Design review of a minibinder against ribosomal protein uS8

A lysine projects from a strand of small ribosomal subunit protein uS8 from Candidatus Liptonbacteria, within a site that mixes basic and hydrophobic side chains. A 64-residue minibinder was modelled against this surface. All structures and binding effects described here were predicted by computation, and none was measured.

Target sequence: MYYDTIIRIKNASAVGKEKVKIPFTKMDEAILNILSKFRYVKSITKKGRGIKRILDVELSYRENGQPRVSEIKFISKPQKRVYKSYSDLYSVRSGYGLGIISTPKGIMTVEDARKEKVGGEYLFQVW

Starting binder sequence: PSRPERALAALDEIKDDDDVYDVQIEYMTDKEYVEFMAKVGPYSPPRIVYIAFRKWLEEKAKQQ

The predicted pose of the binder on its target:
């Protein structure tokens, strides 16, 4: 589940690791590509072929050494799924954070979901 | 050395627990990987995967 992937990235960043290696899933790849686009992680490399694949995630740090991934707030949870229409989506921390939502058009940011006028399952926020 | 013995030597050289996945990619067949990961649990922490994989390789080395 992507919960484990996101927690592992936060924890690895907190202890100053340069990289995290994770078994591949399409969902994790989609999430991590968005995080890379917004510089929460530095890069993502897919290694291996077929079912033996991993995501090699290079972690990102500020100039002062603090992790780019500061906090994570899970919105949708296994015990209570949270779905939002596009009109109910709001900016995260006045634009300083990022919201990730799963829609019929794919996993995207809250901002992109508003532009595309699609709703979906609100996965998590990062800042 | 046998294939499992080469994999055990590679495991001795990894720096982080999640480097275990690199060793699996190099030294396991696709069938072995699927069966192994199903048994250990696909969401298991890398440390658990490492411990289980080392044991699995030790058994393979005894058979070979």
């Amino acid at each position: 589940m992507y919960y484990d992937t996101i927690i592992r990235i936060k924890n690895a960043s907190a202890v100053g690791k340069e990289k995290v290696k994770i078994p591949f899933t399409k969902m994790d790849e989609a999430i991590l590509n968005i995080l890379s686009k917004f510089r929460y992680v530095k890069s993502i490399t897919k290694k291996g072929r077929g079912i033996k694949r991993i995501l090699d995630v290079e972690l990102s740090y500020r100039e002062n050494g603090q992790p780019r991934v500061s906090e994570i707030k899970f919105i949708s949870k296994p015990q209570k799924r949270v779905y939002k229409s596009y009109s109910d989506l709001y900016s995260v921390r006045s634009g300083y954070g990022l919201g990730i939502i799963s829609t019929p058009k794919g996993i995207m940011t809250v901002e992109d979901a508003r532009k595309e006028k699609v709703g979906g399952e609100y996965l998590f926020q990062v800042w | 050395p046998s294939r499992p013995e080469r994999a055990l030597a590679a495991l001795d050289e990894i720096k982080d627990d999640d480097d275990v996945y690199d060793v699996q990619i190099e030294y396991m067949t696709d069938k072995e990987y699927v069966e192994f990961m199903a048994k250990v649990g696909p969401y298991s922490p890398p440390r658990i995967v490492y411990i289980a994989f080392r044991k699995w390789l030790e058994e393979k080395a005894k058979q070979q």

That lysine, the target's Lys21, lay against the binder's second helix. The third helix met the target loop carrying Ile51 and Lys52, and a later stretch reached the target's Met1 and Arg8. Each step mutated the parent, meaning the best design up to that point, and was compared with it.

Step 1 combined D18N, D19N and I25L in the second helix. Binder Asp18 had hydrogen-bonded to the backbone of target Lys21, Asp19 had formed a salt bridge with its side chain, and Ile25 had rested against target Gly48, Lys52 and Ile54. The variant underperformed in silico and was dropped. It could not be placed reliably on the target, so lost charge and altered packing both remained possible causes.

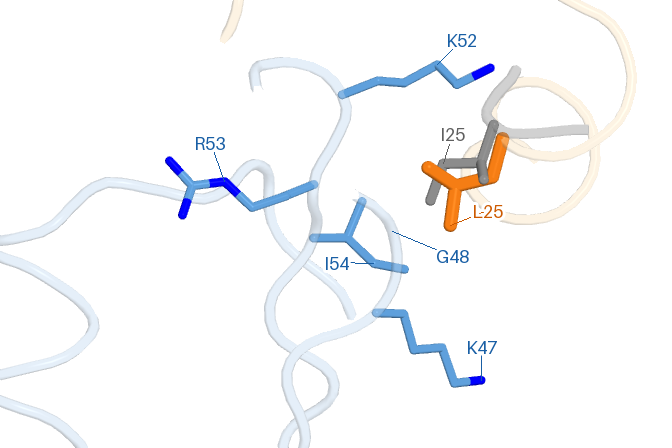
I25L is shown with the old side chain in gray, the new one in orange, and target Lys47, Gly48, Lys52, Arg53 and Ile54 in blue. Each close-up shows one of several predicted models, with close polar atoms joined by dashes; the text follows the consensus of the predictions, so the two can differ.

Step 2 made D16I, Y21R and I25M. The binder's loop residue Asp16 had grazed target Lys17, Tyr21 had lain across target Lys21, Pro23 and Ile54, and Ile25 had shared the contact with Ile54. The set was computed to be strongly unfavorable. No dependable pose emerged, but replacing a ring with arginine plausibly cost packing and brought positive charge to an already basic surface.

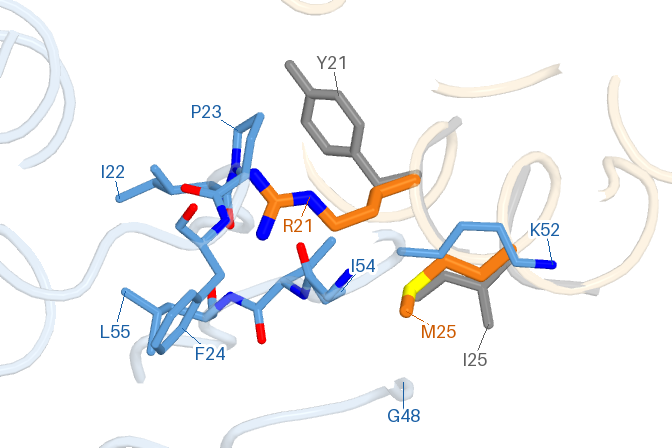
Y21R and I25M are overlaid on the parent's pose near target Pro23, Gly48, Lys52 and Ile54.

Step 3 introduced D19E with two third-helix mutations, D30K and Y33A. Binder Asp19 had paired with target Lys21 and Asp30 with target Lys52, while Tyr33 had leaned on target Ile51 and Lys52. This design underperformed the parent by a wide margin in silico. Its placement was uncertain, though a reversed charge and a missing ring beside Lys52 were both likely liabilities.

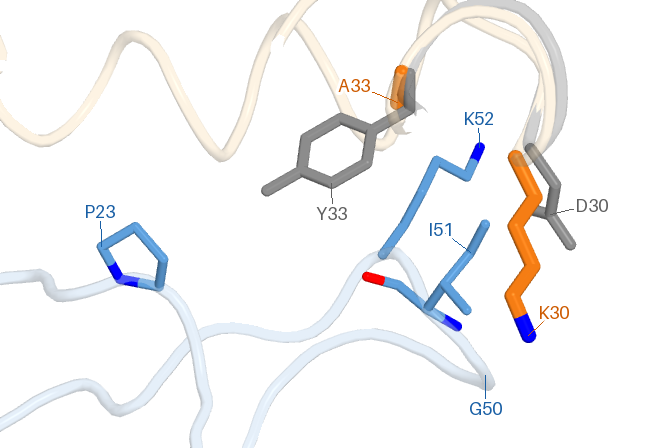
D30K and Y33A are superimposed on the parent's pose beside target Pro23, Gly50, Ile51 and Lys52.

Step 4 paired Y33W with P42L. Binder Tyr33 had contacted target Ile51 and Lys52, whereas Pro42, in a binder loop, had no lasting partner. The pair was computed to be favorable and became the parent. Trp33 kept the tyrosine's contacts, and Leu42 reached target Pro23. Hydrogen bonds appeared from binder Tyr21 to target Arg8 and from binder Tyr43 to target Asp28, although binder Asp30 lost its salt bridge. Greater hydrophobic coverage may have helped, but neither mutation was tested alone.

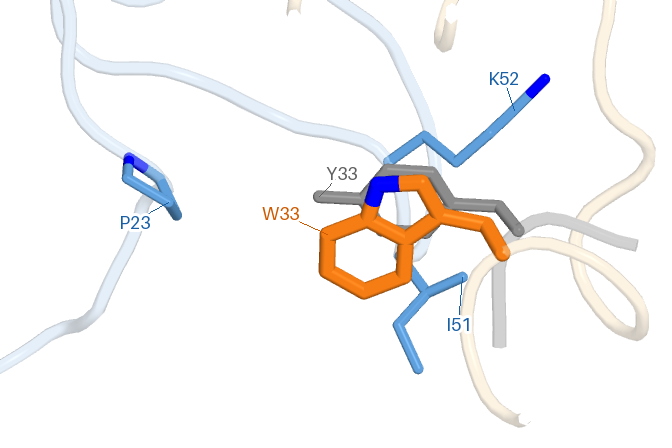
Y33W is shown with target Pro23, Ile51 and Lys52.

Step 5 made Q24M in the second helix and T29N in the following loop, where both original residues had only brushed target Lys52. The variant outperformed the parent in silico, and both mutations were carried forward. Met24 had no stable contact, and Asn29 stayed marginal. Elsewhere, binder Asp18 settled against target Val20 and binder Met37 against target Pro23, while Tyr21 lost its bond to target Arg8 and Trp33 its packing against target Ile51. The mutated residues' own contacts did not explain the gain.

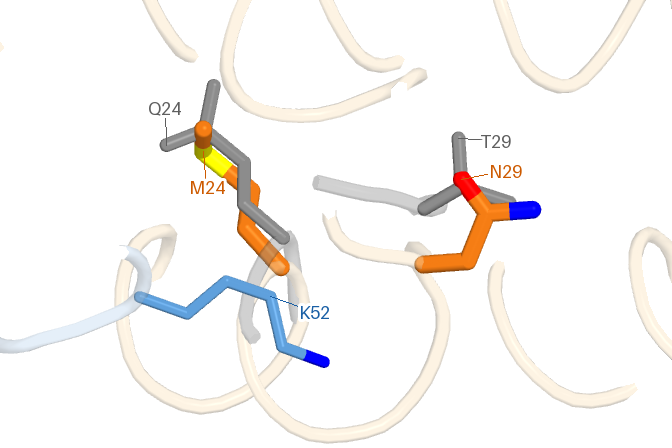
T29N and Q24M appear with target Lys52.

Step 6 tested D30E and Y43I. Binder Asp30 had touched target Ile51, and Tyr43 had lain against target Met1 and Asp4, hydrogen-bonding to Asp28 and, through its backbone, to Arg8. The computed result was essentially unchanged, and the parent stayed. Glu30 moved to target Lys52, and Ile43 kept the packing without the hydrogen bonds. Those bonds seemed dispensable here, unless other shifts, such as binder Ile25 reaching target Lys47, made up for them.

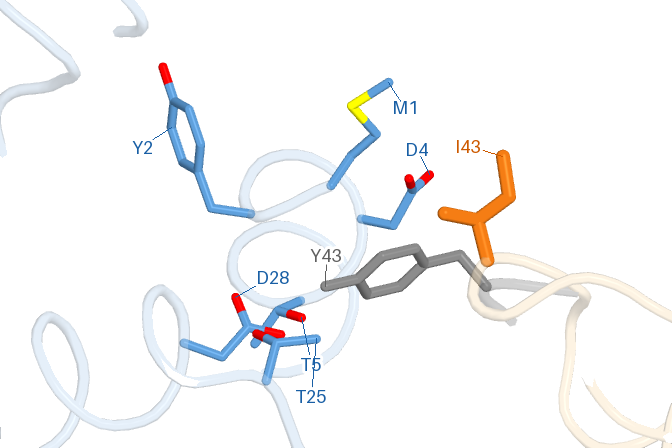
Y43I is drawn among target Met1, Asp4, Thr5, Thr25 and Asp28.

Step 7 brought D18M and D22N to the second helix. Binder Asp18 had formed a salt bridge with target Lys17 besides bonding to the Lys21 backbone, and Asp22 had bridged target Lys21 and Lys47. In silico, the variant underperformed severely. The prediction gave no trustworthy pose, but since neither replacement can form a salt bridge, poorer charge complementarity was a reasonable explanation.

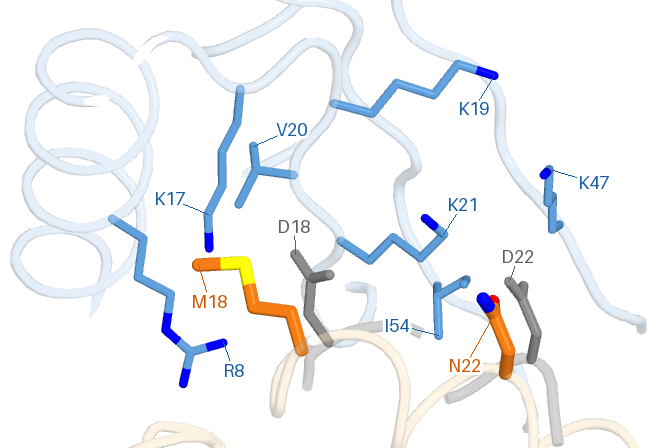
D18M and D22N are shown near target Lys17, Val20, Lys21 and Lys47.

Step 8 joined D19R to S44T. Binder Asp19 had paired with target Lys21, and the loop residue Ser44 had made a backbone hydrogen bond to target Arg8. Together the mutations were computed to be highly unfavorable. Thr44 preserved the backbone bond, while Arg19 lay against Lys21 with their positive charges close together. Repulsion was the likelier cause, although it was not isolated.

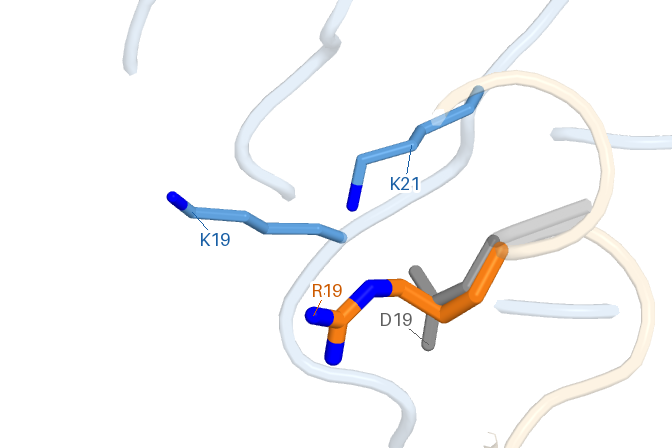
D19R is shown beside target Lys19 and Lys21.

Step 9 applied D19A and D22S to binder aspartates that had both engaged target Lys21, with Asp22 also reaching Lys47. The design fell far short of the parent in silico. Ala19 and Ser22 made only glancing contacts, and binder Met37 left target Pro23. A new salt bridge from binder Asp16 to target Lys17 apparently could not replace the charge pairing around Lys21.

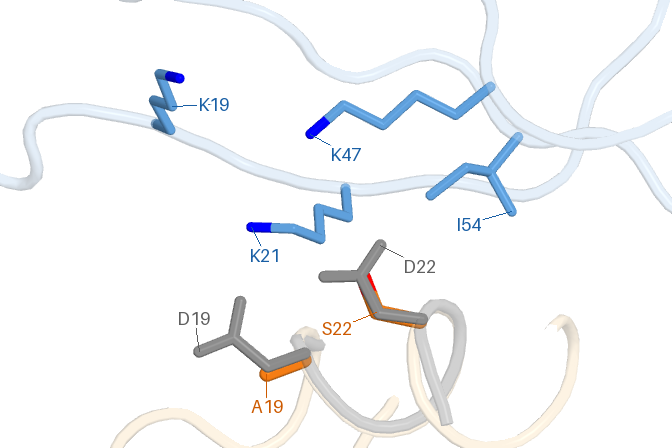
D22S and D19A appear with target Lys19, Lys21, Lys47 and Ile54.

Step 10 made Y21V and N29E. Binder Tyr21 had spanned target Lys21, Pro23 and Ile54, while Asn29 had skimmed target Lys52. The computed effect was very unfavorable. Val21 reached only Ile54, Glu29 remained peripheral, and binder Asp18 lost its hold on target Val20 and Lys21. Despite some new contacts elsewhere, valine was probably too short to seat the helix as the ring had.

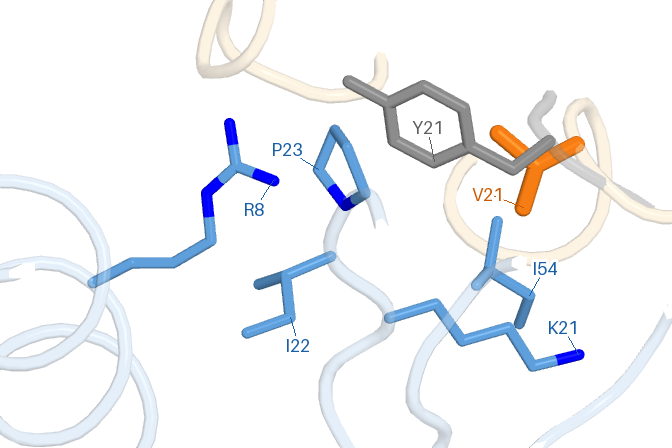
Y21V is drawn with target Arg8, Lys21, Pro23 and Ile54.

Step 11 restored two starting residues through W33Y and L42P. Binder Trp33 had rested on target Lys52 and hydrogen-bonded to the Ile51 backbone, and Leu42 had covered target Pro23. The reversion underperformed markedly in silico. Tyr33 still met Lys52 but lacked the backbone bond, Pro42 made no persistent contact, and binder Tyr43 lost its bond to target Asp28. This supported the value of the tryptophan and leucine together, again without separating them.

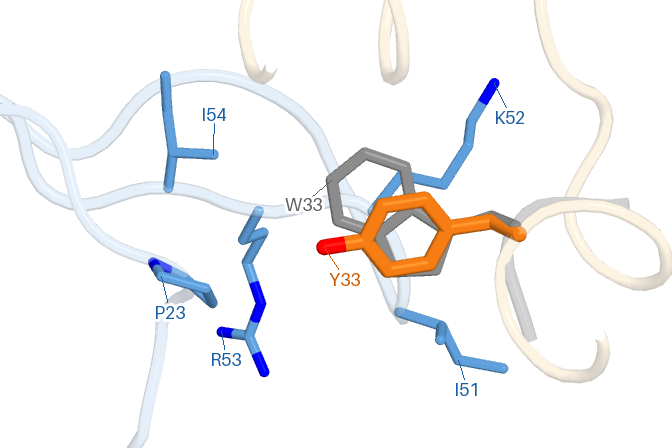
W33Y is shown near target Pro23, Ile51, Lys52 and Ile54.

Step 12 combined D19G, D30E and P45H. Binder Asp19 had bridged to target Lys21, Asp30 had touched target Ile51, and the loop residue Pro45 had scarcely reached target Arg8. The set was computed to be about neutral and was not kept. Gly19 gave up the salt bridge, Glu30 lay against target Lys52, and His45 stayed at the fringe. The charge at binder position 19 therefore looked expendable in this setting, which pointed toward D22S as the larger problem in step 9.

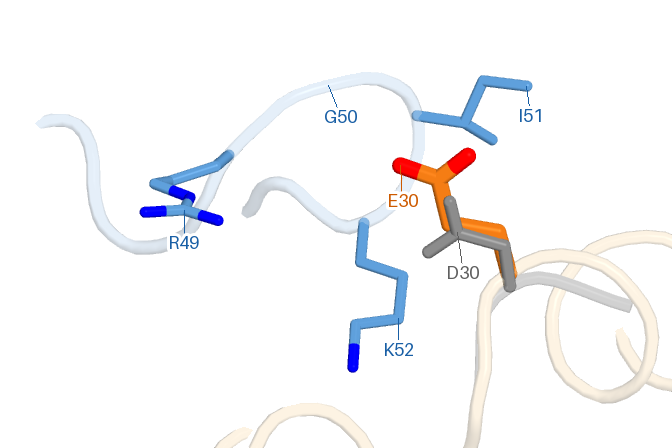
D30E appears beside target Arg49, Gly50, Ile51 and Lys52.

Step 13 introduced D22R, I25M and S44K. Binder Asp22 had paired with target Lys21 and Lys47, Ile25 had fitted against target Gly48 and Ile54, and Ser44 had bonded to target Arg8. The variant underperformed heavily in silico. Arg22 lost the salt bridges, Met25 packed against Lys52 in place of Ile54, and binder Tyr21 also slipped off Ile54. Backbone bonds at positions 25 and 44 survived, suggesting that added positive charge and disturbed packing did the damage.

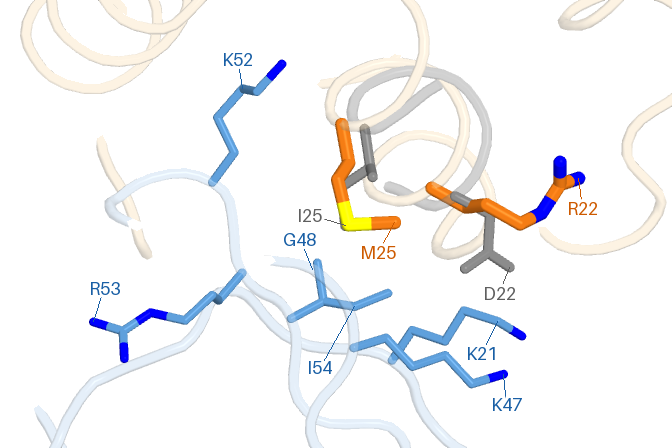
I25M and D22R are shown with target Lys21, Lys47, Gly48, Lys52 and Ile54.

Step 14 changed two binder loop residues with M28W and Y43R. Met28 had made a backbone hydrogen bond to target Lys52, and Tyr43 had contacted target Met1, Asp4, Arg8 and Asp28. This pair was computed to be sharply unfavorable. Without a reliable pose, the cause stayed open: tryptophan may have crowded its loop, or arginine may have suited position 43 less well than the more hydrophobic tyrosine and isoleucine.

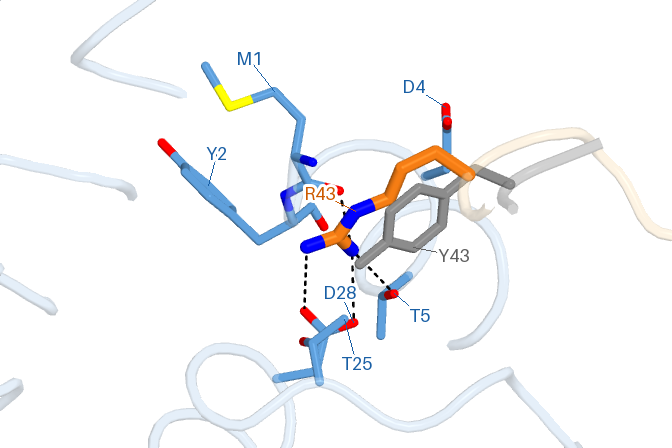
Y43R is drawn among target Met1, Asp4, Thr5, Thr25 and Asp28.

Step 15 made D18I, D19Q and L42F. Binder Asp18 had engaged target Lys17, Val20 and Lys21, Asp19 had paired with Lys21, and Leu42 had sat on target Pro23. The design greatly underperformed in silico, and its position on the target was unresolved. As in steps 1 and 7, a setback accompanied the removal of Asp18 and a nearby acid, though the bulkier phenylalanine could also have contributed.

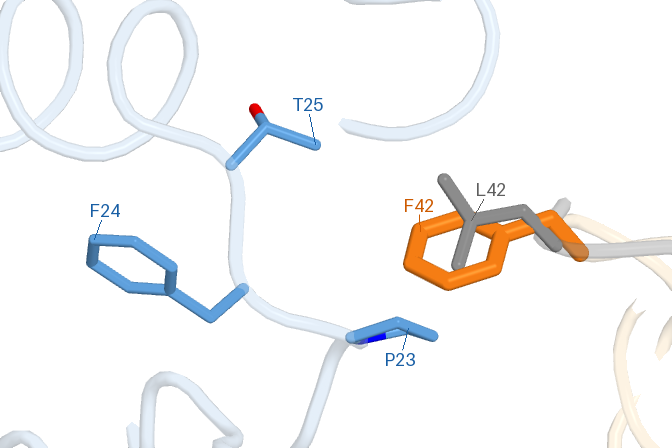
L42F is shown by target Pro23, Phe24 and Thr25.

Step 16 combined Y21F, N29S and S44A. Binder Tyr21 had covered target Lys21, Pro23 and Ile54, Asn29 had lightly touched target Lys52, and Ser44 had bonded through its backbone to target Arg8. The variant outperformed the parent in silico and replaced it. All those contacts persisted, while binder Asp16 gained salt bridges to target Lys17 and Lys19, and binder Asp19 also reached target Lys19. The ring apparently sufficed without its hydroxyl, and a subtle reseating may have improved charge pairing, but no single mutation could be credited.

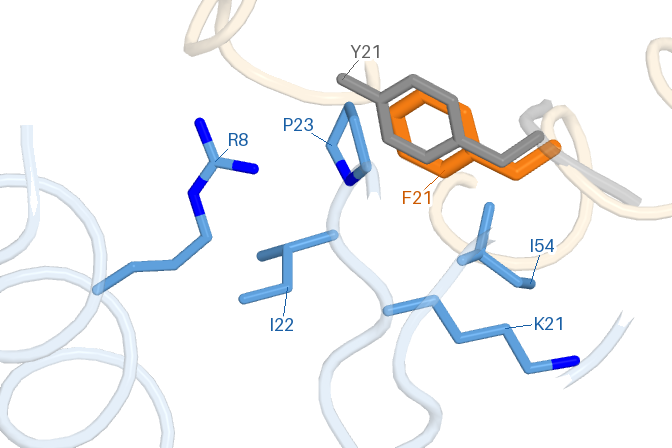
Y21F appears with target Arg8, Lys21, Pro23 and Ile54.

The design from step 16 was the best overall. With Y21F, Q24M, T29S, Y33W, P42L and S44A relative to the start, it far outperformed the starting binder in silico, and its interface was predicted with confidence.

Final binder sequence: PSRPERALAALDEIKDDDDVFDVMIEYMSDKEWVEFMAKVGLYAPPRIVYIAFRKWLEEKAKQQ

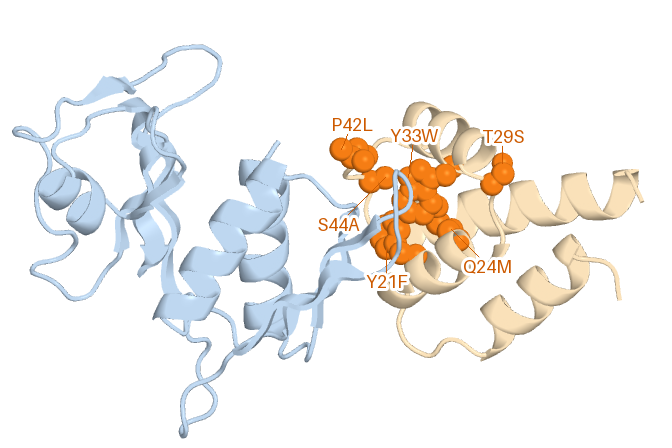
The whole final complex is shown with the target in pale blue, the binder in pale orange, and side chains that differ from the start as orange spheres.

The predictions favored an acidic binder face opposite the target's Lys17, Lys19 and Lys21. Binder Asp18 and Asp22 had the strongest support, though always from combined mutations, with Asp16 and the more replaceable Asp19 alongside. Next to these acids, the favored binder had an aromatic ring at position 21 over target Lys21, Pro23 and Ile54, and isoleucine at 25 against target Gly48, Lys52 and Ile54. It also paired tryptophan at 33, on target Lys52, with leucine at 42, on target Pro23. Position 43 accepted tyrosine or isoleucine against target Met1 and Asp4. Backbone hydrogen bonds tied binder positions 25 and 28 to target Lys52 and position 44 to target Arg8, where alanine was enough. The predictions disfavored designs that added lysine or arginine to the interface, stripped several acids from the second helix, or replaced the rings at 21 or 33 with small side chains.